A binder for this site on the Xcc1710-like domain-containing protein from Gammaproteobacteria had to solve a mixed chemical problem. Aromatic and aliphatic side chains lay among glutamates, arginines and exposed backbone groups, so covering the greasy surface also meant finding partners for polar atoms that would lose their water. Nothing was measured in the lab: every structure and outcome here came from computational prediction.

Target sequence: MNFSLADSADGFNIQAFEPGEIRINERIFTRNLILTPEKLLEDWPAEDVASLQDTHFEAILELAPDILLLGTGERQIFPSAACYANLMSRRIGIEIMDTAAACRTYNILAAEDRRVAAALLLR

Starting binder: HKLTKKEREELLDIIEALENQVKNFEVQFKEMYESGELTKETAEEIVELMKKTAKEFIDIIKRILSQ

In silico complex, binder last:
């Protein structure tokens, strides 16, 4: 997995989101991604909630956040618990919400110095 | 800065999403315990962690809503 590292002391900040497009630190991304304040994975291979598998969360195990925010696109859609149960066994909290909400939540938690990761389906 | 009406609605929607997901987690982990995929003790520990995390987050959001 190839992570990009944040260049600024403020880390990765989500500046704007609309379906299909996200702006992070003045760059535009159109593919599904994972980020923390320190690291960005641009090519998260997850396509949609229905196709999520435990292997899609291997990067989250490596990042070892306290909280994972899963942005499920335009609506809140709950994946099967089987795909994220391993995260829970490692005491990684998961919060599942539509992606616009996940972006706002990420900024809130990062500003509170929480160890947060966001895994975002842009559509 | 003072929250706009839209920003307040977005924060209230996040609270609702957190509450909905706690209910979903309780159902899903009960099903996993009943199917033998998890022990009862493990399922209860996971649900309690999720409830605690959701409550902490809702408290943060409520503080922001109160300005």
């Amino acid at each position: 997995m190839n992570f990009s590292l944040a260049d600024s002391a403020d880390g990765f900040n989500i500046q704007a989101f609309e379906p299909g497009e996200i702006r992070i630190n003045e760059r535009i991304f159109t593919r599904n991604l994972i980020l923390t304040p320190e690291k960005l994975l641009e090519d998260w291979p997850a396509e949609d909630v229905a196709s999520l598998q435990d292997t899609h969360f291997e990067a989250i195990l490596e990042l070892a956040p306290d909280i994972l925010l899963l942005g499920t696109g335009e609506r809140q859609i709950f994946p099967s618990a089987a795909c994220y149960a391993n995260l829970m066994s490692r005491r990684i909290g998961i919060e599942i919400m539509d992606t616009a909400a996940a972006c706002r939540t990420y900024n809130i938690l990062a500003a509170e110095d929480r160890r947060v990761a966001a895994a975002l389906l842009l559509r | 800065h003072k929250l706009t009406k839209k920003e307040r609605e977005e924060l209230l929607d996040i609270i609702e999403a957190l509450e909905n997901q706690v209910k979903n987690f309780e159902v899903q982990f009960k099903e996993m315990y009943e199917s033998g995929e998890l022990t009862k003790e493990t399922a209860e520990e996971i649900v309690e962690l999720m409830k605690k995390t959701a409550k902490e987050f809702i408290d943060i959001i409520k503080r922001i809503l109160s300005q």

The binder was a 67-residue miniprotein that met the target with two helices. Its first helix ran from target R104 past F78 to Y84, and its second returned from target M88 toward I108 and E112. Each trial changed the best binder so far, called the parent sequence, and was compared with it.

## Trial 1: A17, F25 and F29

The first changes were A17->W, F25->I and F29->I. The backbone of A17 had hydrogen-bonded to target Q76, both phenylalanines had leaned on target Y84, and F25 had also reached I94 and I96. With these changes, the binder was expected to bind less tightly. It could not be placed reliably on the target, so the loss of aromatic packing was only one possible cause.

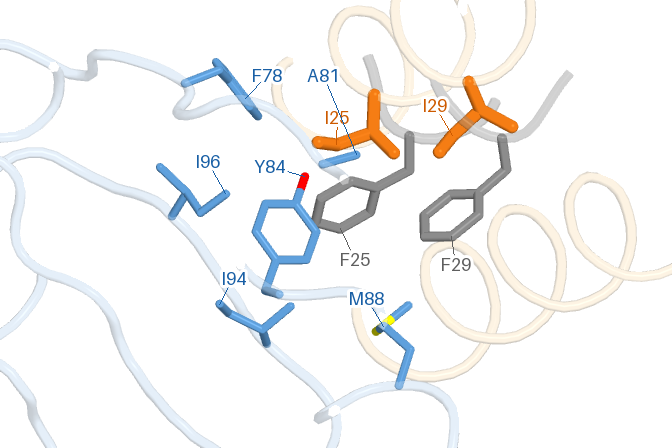
F25->I and F29->I near target Y84, I94 and I96, with old side chains gray, new ones orange and target residues blue. Here and below, any dashes link polar atoms that lie close in one sampled model; the text counts only contacts that most of the models share.

## Trial 2: I14

I14->L altered a residue that rested against target A101 and R104. With it, the binder was predicted to hold the target less firmly. No dependable arrangement of the complex emerged. Since leucine and isoleucine differ in branching but hardly in size, shape probably mattered here.

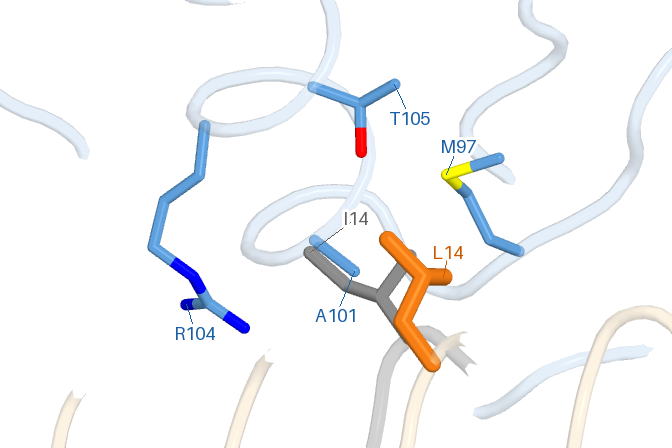
I14->L beside target M97, A101, R104 and T105.

## Trial 3: E10

E10->V replaced a glutamate that formed a salt bridge with target R104. If this change were made, the prediction suggested, binding would probably be compromised. The variant's position on the target was uncertain, but valine cannot pair with arginine's charge, which offered a plausible explanation.

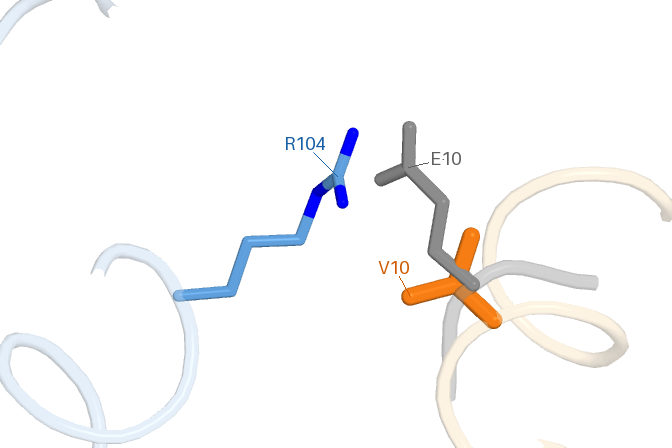
E10->V beside target R104.

## Trial 4: E10, L18 and F57

E10->R, L18->T and F57->Y came together. E10 had paired with target R104, L18 had touched target E95, and F57 had lain against target T105 and L109. The resulting binder was expected to bind less tightly, and its new contacts could not be established. Repulsion between the new arginine and target R104 was possible, though either companion change might have contributed.

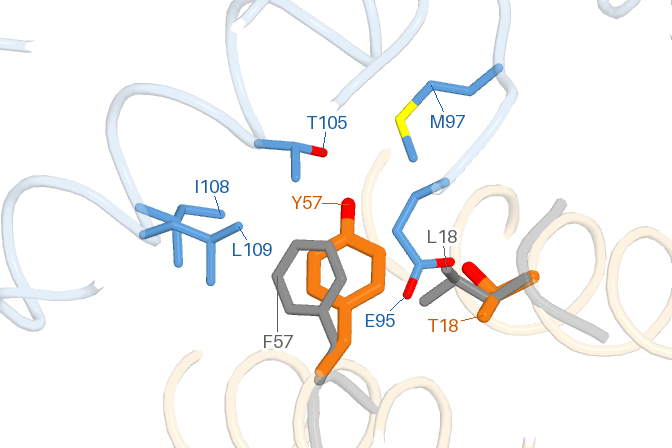
F57->Y and L18->T near target E95, T105 and L109, with the variant laid onto the earlier design's pose.

## Trial 5: F57

F57->I exchanged the ring lying against target T105 and L109 for a smaller, branched side chain. With this change, the modelled binder held the target far more firmly, and it became the parent sequence.

I57 kept the contact with target L109. Further away, binder F29 gained target A85 and binder L49 gained target M88 and G93, while A17 lost its backbone hydrogen bond to target Q76. These distant shifts suggested that the ring had kept the helices from settling fully onto the surface.

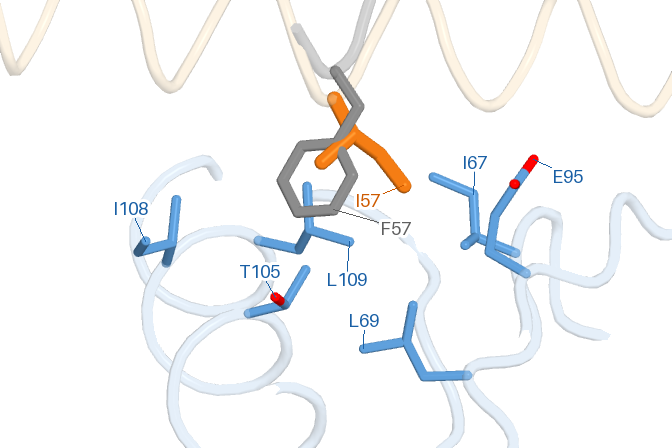
F57->I among target I67, L69, E95, T105, I108 and L109.

## Trial 6: I14, L49 and R63

This trial combined I14->L, L49->S and R63->K. I14 had touched target A101 and R104, L49 had covered target M88 and R91 through G93, and R63 had paired with target E112 while sitting near R114. If these changes were made, predicted binding would probably suffer.

L14 traded target R104 for T105, S49 only grazed its patch, and K63 found no lasting partner. Lost packing and a lost salt bridge were both reasonable suspects.

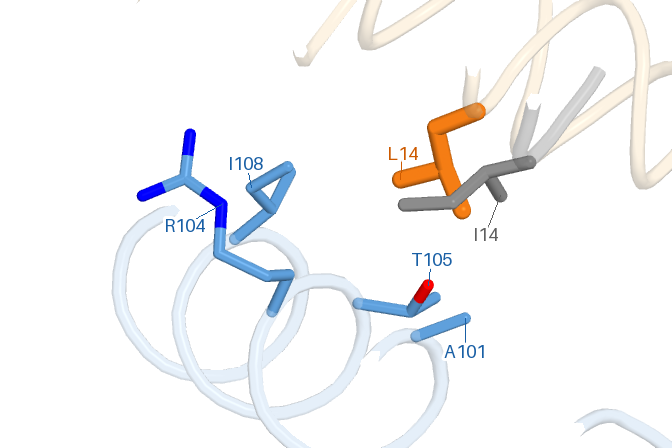
I14->L near target A101, R104, T105 and I108.

## Trial 7: A17, L18 and Q28

The changes were A17->Y, L18->A and Q28->H. A17 had brushed target Q76, and L18 had rested on target E95. Q28 had touched target A81 and hydrogen-bonded to Y84 and the P79 backbone. With all three, the binder was expected to bind less tightly.

Y17 reached target M97 and A101 and hydrogen-bonded to D98. However, A18 made no stable contact, and H28 lay against target F78 without glutamine's hydrogen bonds. The new interactions apparently did not repay those losses.

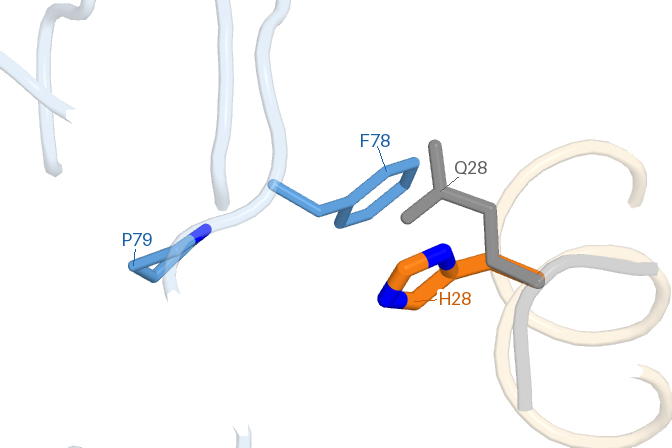
Q28->H near target F78 and P79, with the old binder laid onto the new pose.

## Trial 8: L11, I14 and L18

L11->I, I14->L and L18->E altered a hydrophobic stripe on the first helix. L11 and I14 had both touched target R104, I14 also A101, and L18 had met target E95. In the prediction, this binder held the target far less firmly.

I11 only skimmed target I108, L14 kept isoleucine's partners, and E18 put a negative charge beside target E95. Binder Q28 also lost its hydrogen bond to target Y84. Charge repulsion may have compounded poorer packing.

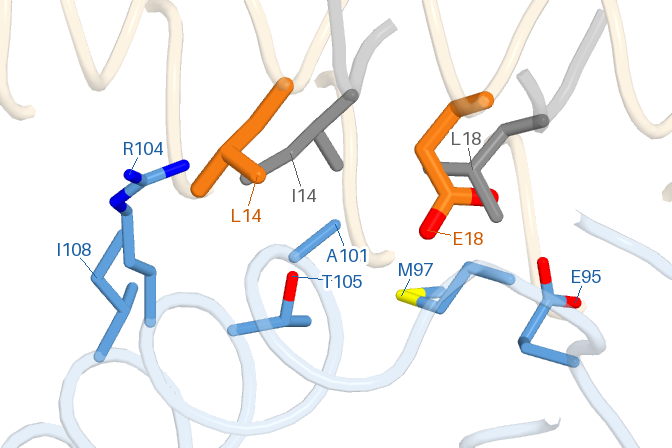
I14->L and L18->E near target E95, M97, A101 and R104.

## Trial 9: L3, I14 and I46

Next came L3->D, I14->Y and I46->F. L3, in a loop, had lightly brushed target R104, I14 had sat against target A101 and R104, and I46 had touched target M88. Were these changes made, binding would probably be badly compromised, according to the computation.

D3 had no regular partner. Y14 moved to target M97 and T105, hydrogen-bonding to the latter, and F46 spread across target A85, M88 and S89 as binder F29 lost A85. The larger rings may have displaced better-fitting contacts.

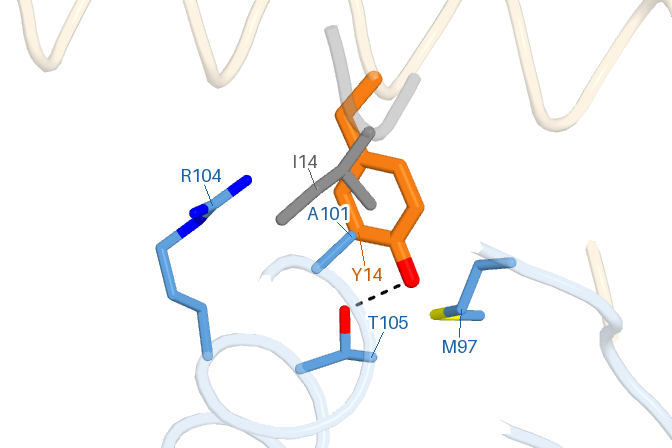
I14->Y beside target M97, A101, R104 and T105.

## Trial 10: I14, Q21 and I57

This variant carried I14->L, Q21->N and I57->L. I14 had contacted target A101 and R104, and I57 target L109. Q21 had lain against target F78 and E95, hydrogen-bonding to E95 and the I96 backbone. With these changes, the binder was expected to bind much less tightly.

L14 made only glancing contacts. N21 bonded to target Q76 and E95 but missed F78 and I96, while L57 touched target E95, T105 and L109. Chemically mild changes seemed to have loosened the first helix's fit, though none could be blamed individually.

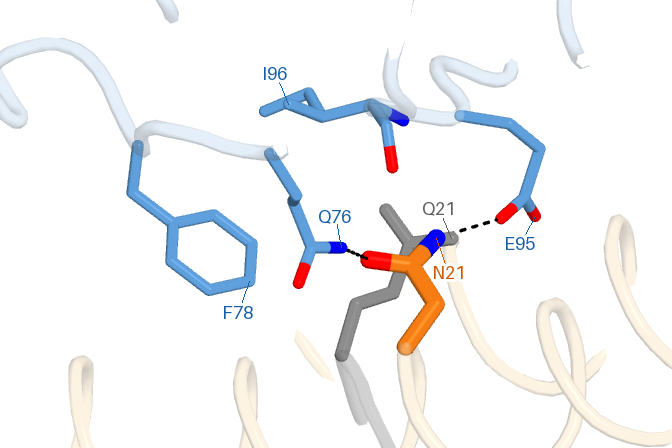
Q21->N among target Q76, F78, E95 and I96.

## Trial 11: M32

M32->V shortened a side chain that reached target A81 and A82. With it, the computed binder held the target less firmly. V32 retained only A81, and binder F25, Q28 and F29 lost contact with target I96, A81 and A85, respectively. Methionine's reach probably helped seat this end of the helix.

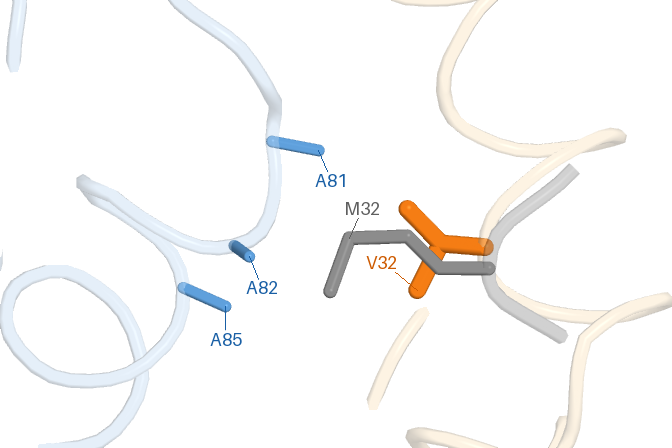
M32->V beside target A81, A82 and A85.

## Trial 12: F29, I57 and I60

F29->L, I57->V and I60->L were tried together. F29 had covered target A81, Y84 and A85, while I57 and I60 had met target L109 and E112, respectively. If these changes were made, predicted binding would probably be greatly weakened.

V57 and L60 kept those partners, but L29 scarcely reached target A81. The lost aromatic coverage was the most visible explanation, although it was not tested alone.

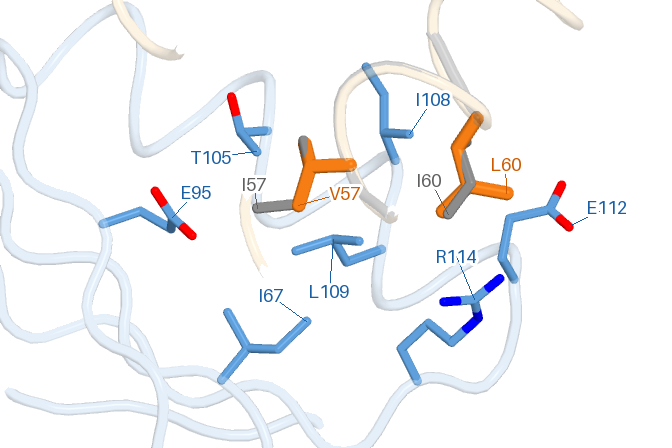
I60->L and I57->V near target I67, L109, E112 and R114.

## Trial 13: L11, Q28 and R63

The changes were L11->G, Q28->F and R63->P. L11 had leaned on target R104, Q28 had hydrogen-bonded to target P79 and Y84, and R63 had formed a salt bridge with target E112. This binder was expected to bind less tightly.

Neither G11 nor P63 kept hold of the target, and F28 lay against target F78 and Y84 without the former hydrogen bonds. Glycine and proline also tend to destabilize helices, which may have added to the cost.

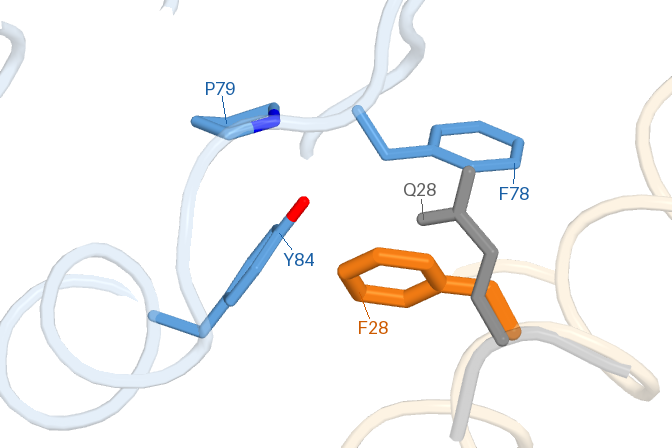
Q28->F near target F78, P79 and Y84, with the old binder laid onto the new pose.

## Trial 14: N24

N24->T changed a residue resting on target F78. With it, the binder was predicted to hold the target about as firmly, and the parent sequence was kept. T24 still touched F78, which binder F25 now reached too. Either small side chain seemed adequate beside this ring.

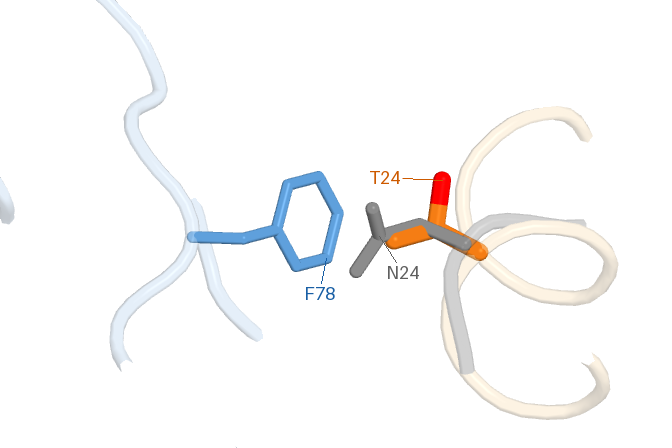
N24->T beside target F78.

## Trial 15: M50

M50->F put a ring in place of a flexible side chain touching target I94. If it were made, the prediction indicated, binding would probably be severely compromised.

F50 touched target I94 and E95, but binder I14, Q28 and F29 lost target A101, A81 and A85, respectively. The rigid ring on the second helix may have pushed the first out of position.

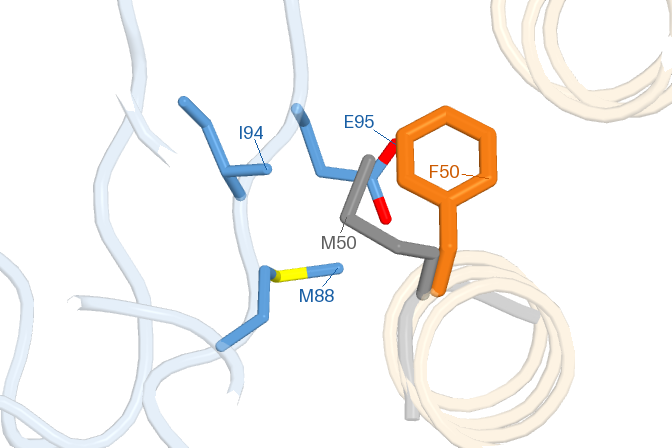
M50->F near target M88, I94 and E95.

## Trial 16: A17, Q21 and N24

A17->N, Q21->N and N24->T altered successive turns of the first helix. A17 had grazed target Q76, Q21 had bonded to target E95 and the I96 backbone, and both Q21 and N24 had touched target F78. With these changes, the binder was expected to bind more tightly, and all three entered the parent sequence.

N17 and N21 both hydrogen-bonded to target Q76. N21 also kept the E95 and I96 bonds and, like T24, the F78 contact. Binder F25 gained target F78 and E95, and binder E56 paired with target R114, although binder T53 and A54 lost E95. The extended polar network probably helped. Since Q21->N had also appeared in the much weaker prediction of trial 10, and N24->T alone had made little difference, context seemed important.

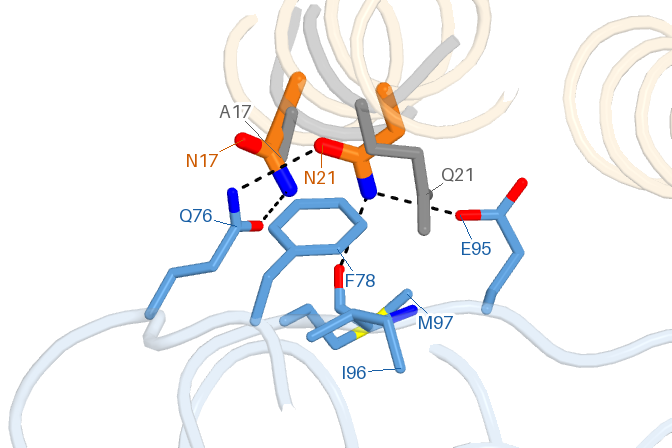
Q21->N and A17->N among target Q76, F78, E95, I96 and M97.

## Trial 17: L49

L49->F enlarged a residue lying across target M88, R91 and G93. The modelled binder held the target about as firmly, so the change was not carried forward. F49 added target I92, while binder F25 and M50 both lost target I94. The gain and the losses may have cancelled.

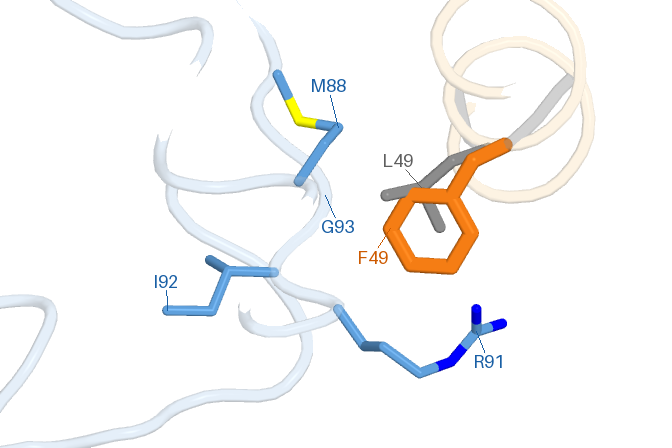
L49->F beside target M88, R91, I92 and G93.

## Trial 18: T24

T24->V swapped a hydroxyl for a methyl group on a side chain touching target F78. If this change were made, predicted binding would probably be almost untouched, and the parent sequence kept its threonine. V24 preserved the contact, though binder F25 lost target I94 and E95. The hydroxyl appeared dispensable.

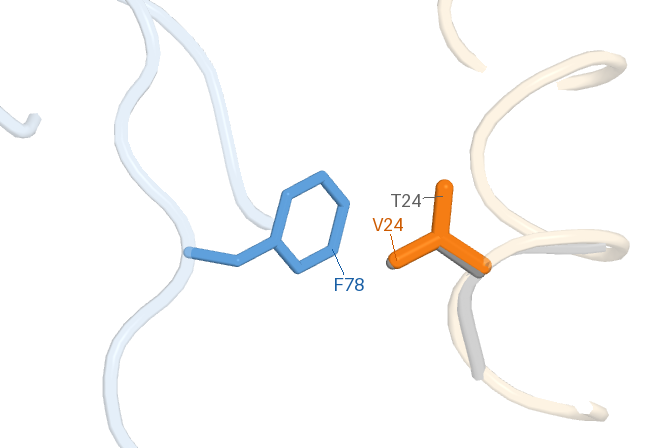
T24->V beside target F78.

## The best design and what the predictions favored

The best sequence overall was: HKLTKKEREELLDIIENLENNVKTFEVQFKEMYESGELTKETAEEIVELMKKTAKEIIDIIKRILSQ

It carried F57->I, A17->N, Q21->N and N24->T. Its interface was modelled with confidence, and it was predicted to bind far better than the starting binder.

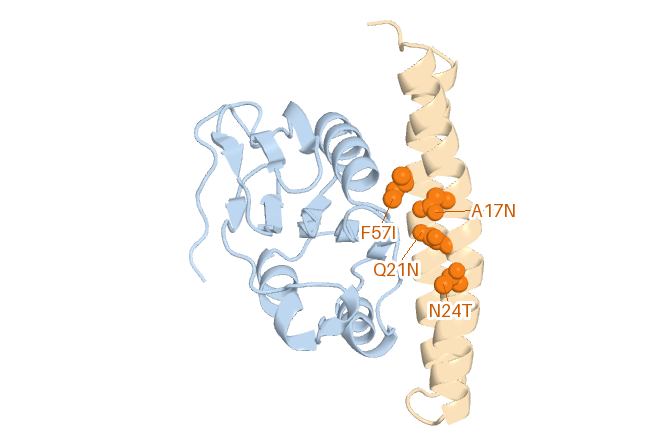
The whole final complex, with the target pale blue, the binder pale orange and side chains that differ from the start as orange spheres.

The predictions favored a polar center on the binder's first helix: asparagines at 17 and 21 to engage target Q76, E95 and the I96 backbone, and glutamine at 28 for target P79 and Y84. Around these, they favored aromatic F25 and F29 near target Y84, a long M32 by target A81, and I14 and L11 against target R104, whose charge was met by binder E10.

On the second helix, the clearest preferences were isoleucine over phenylalanine at 57, facing target I67 and L109, and flexible methionine over phenylalanine at 50, facing target M88 and I94. Binder E56 and R63 supplied opposite charges to target R114 and E112. Two binder positions were more forgiving: 49 accepted leucine or phenylalanine, and 24 accepted asparagine, threonine or valine.

Single changes argued against valine at binder positions 10 or 32 and leucine at 14. Combined changes warned, less conclusively, against an acid beside target E95, smaller side chains at binder 25 and 29, rings at 28, and glycine or proline within the helices. Overall, the predictions favored side chains that fitted their own patch while leaving the rest of the interface seated.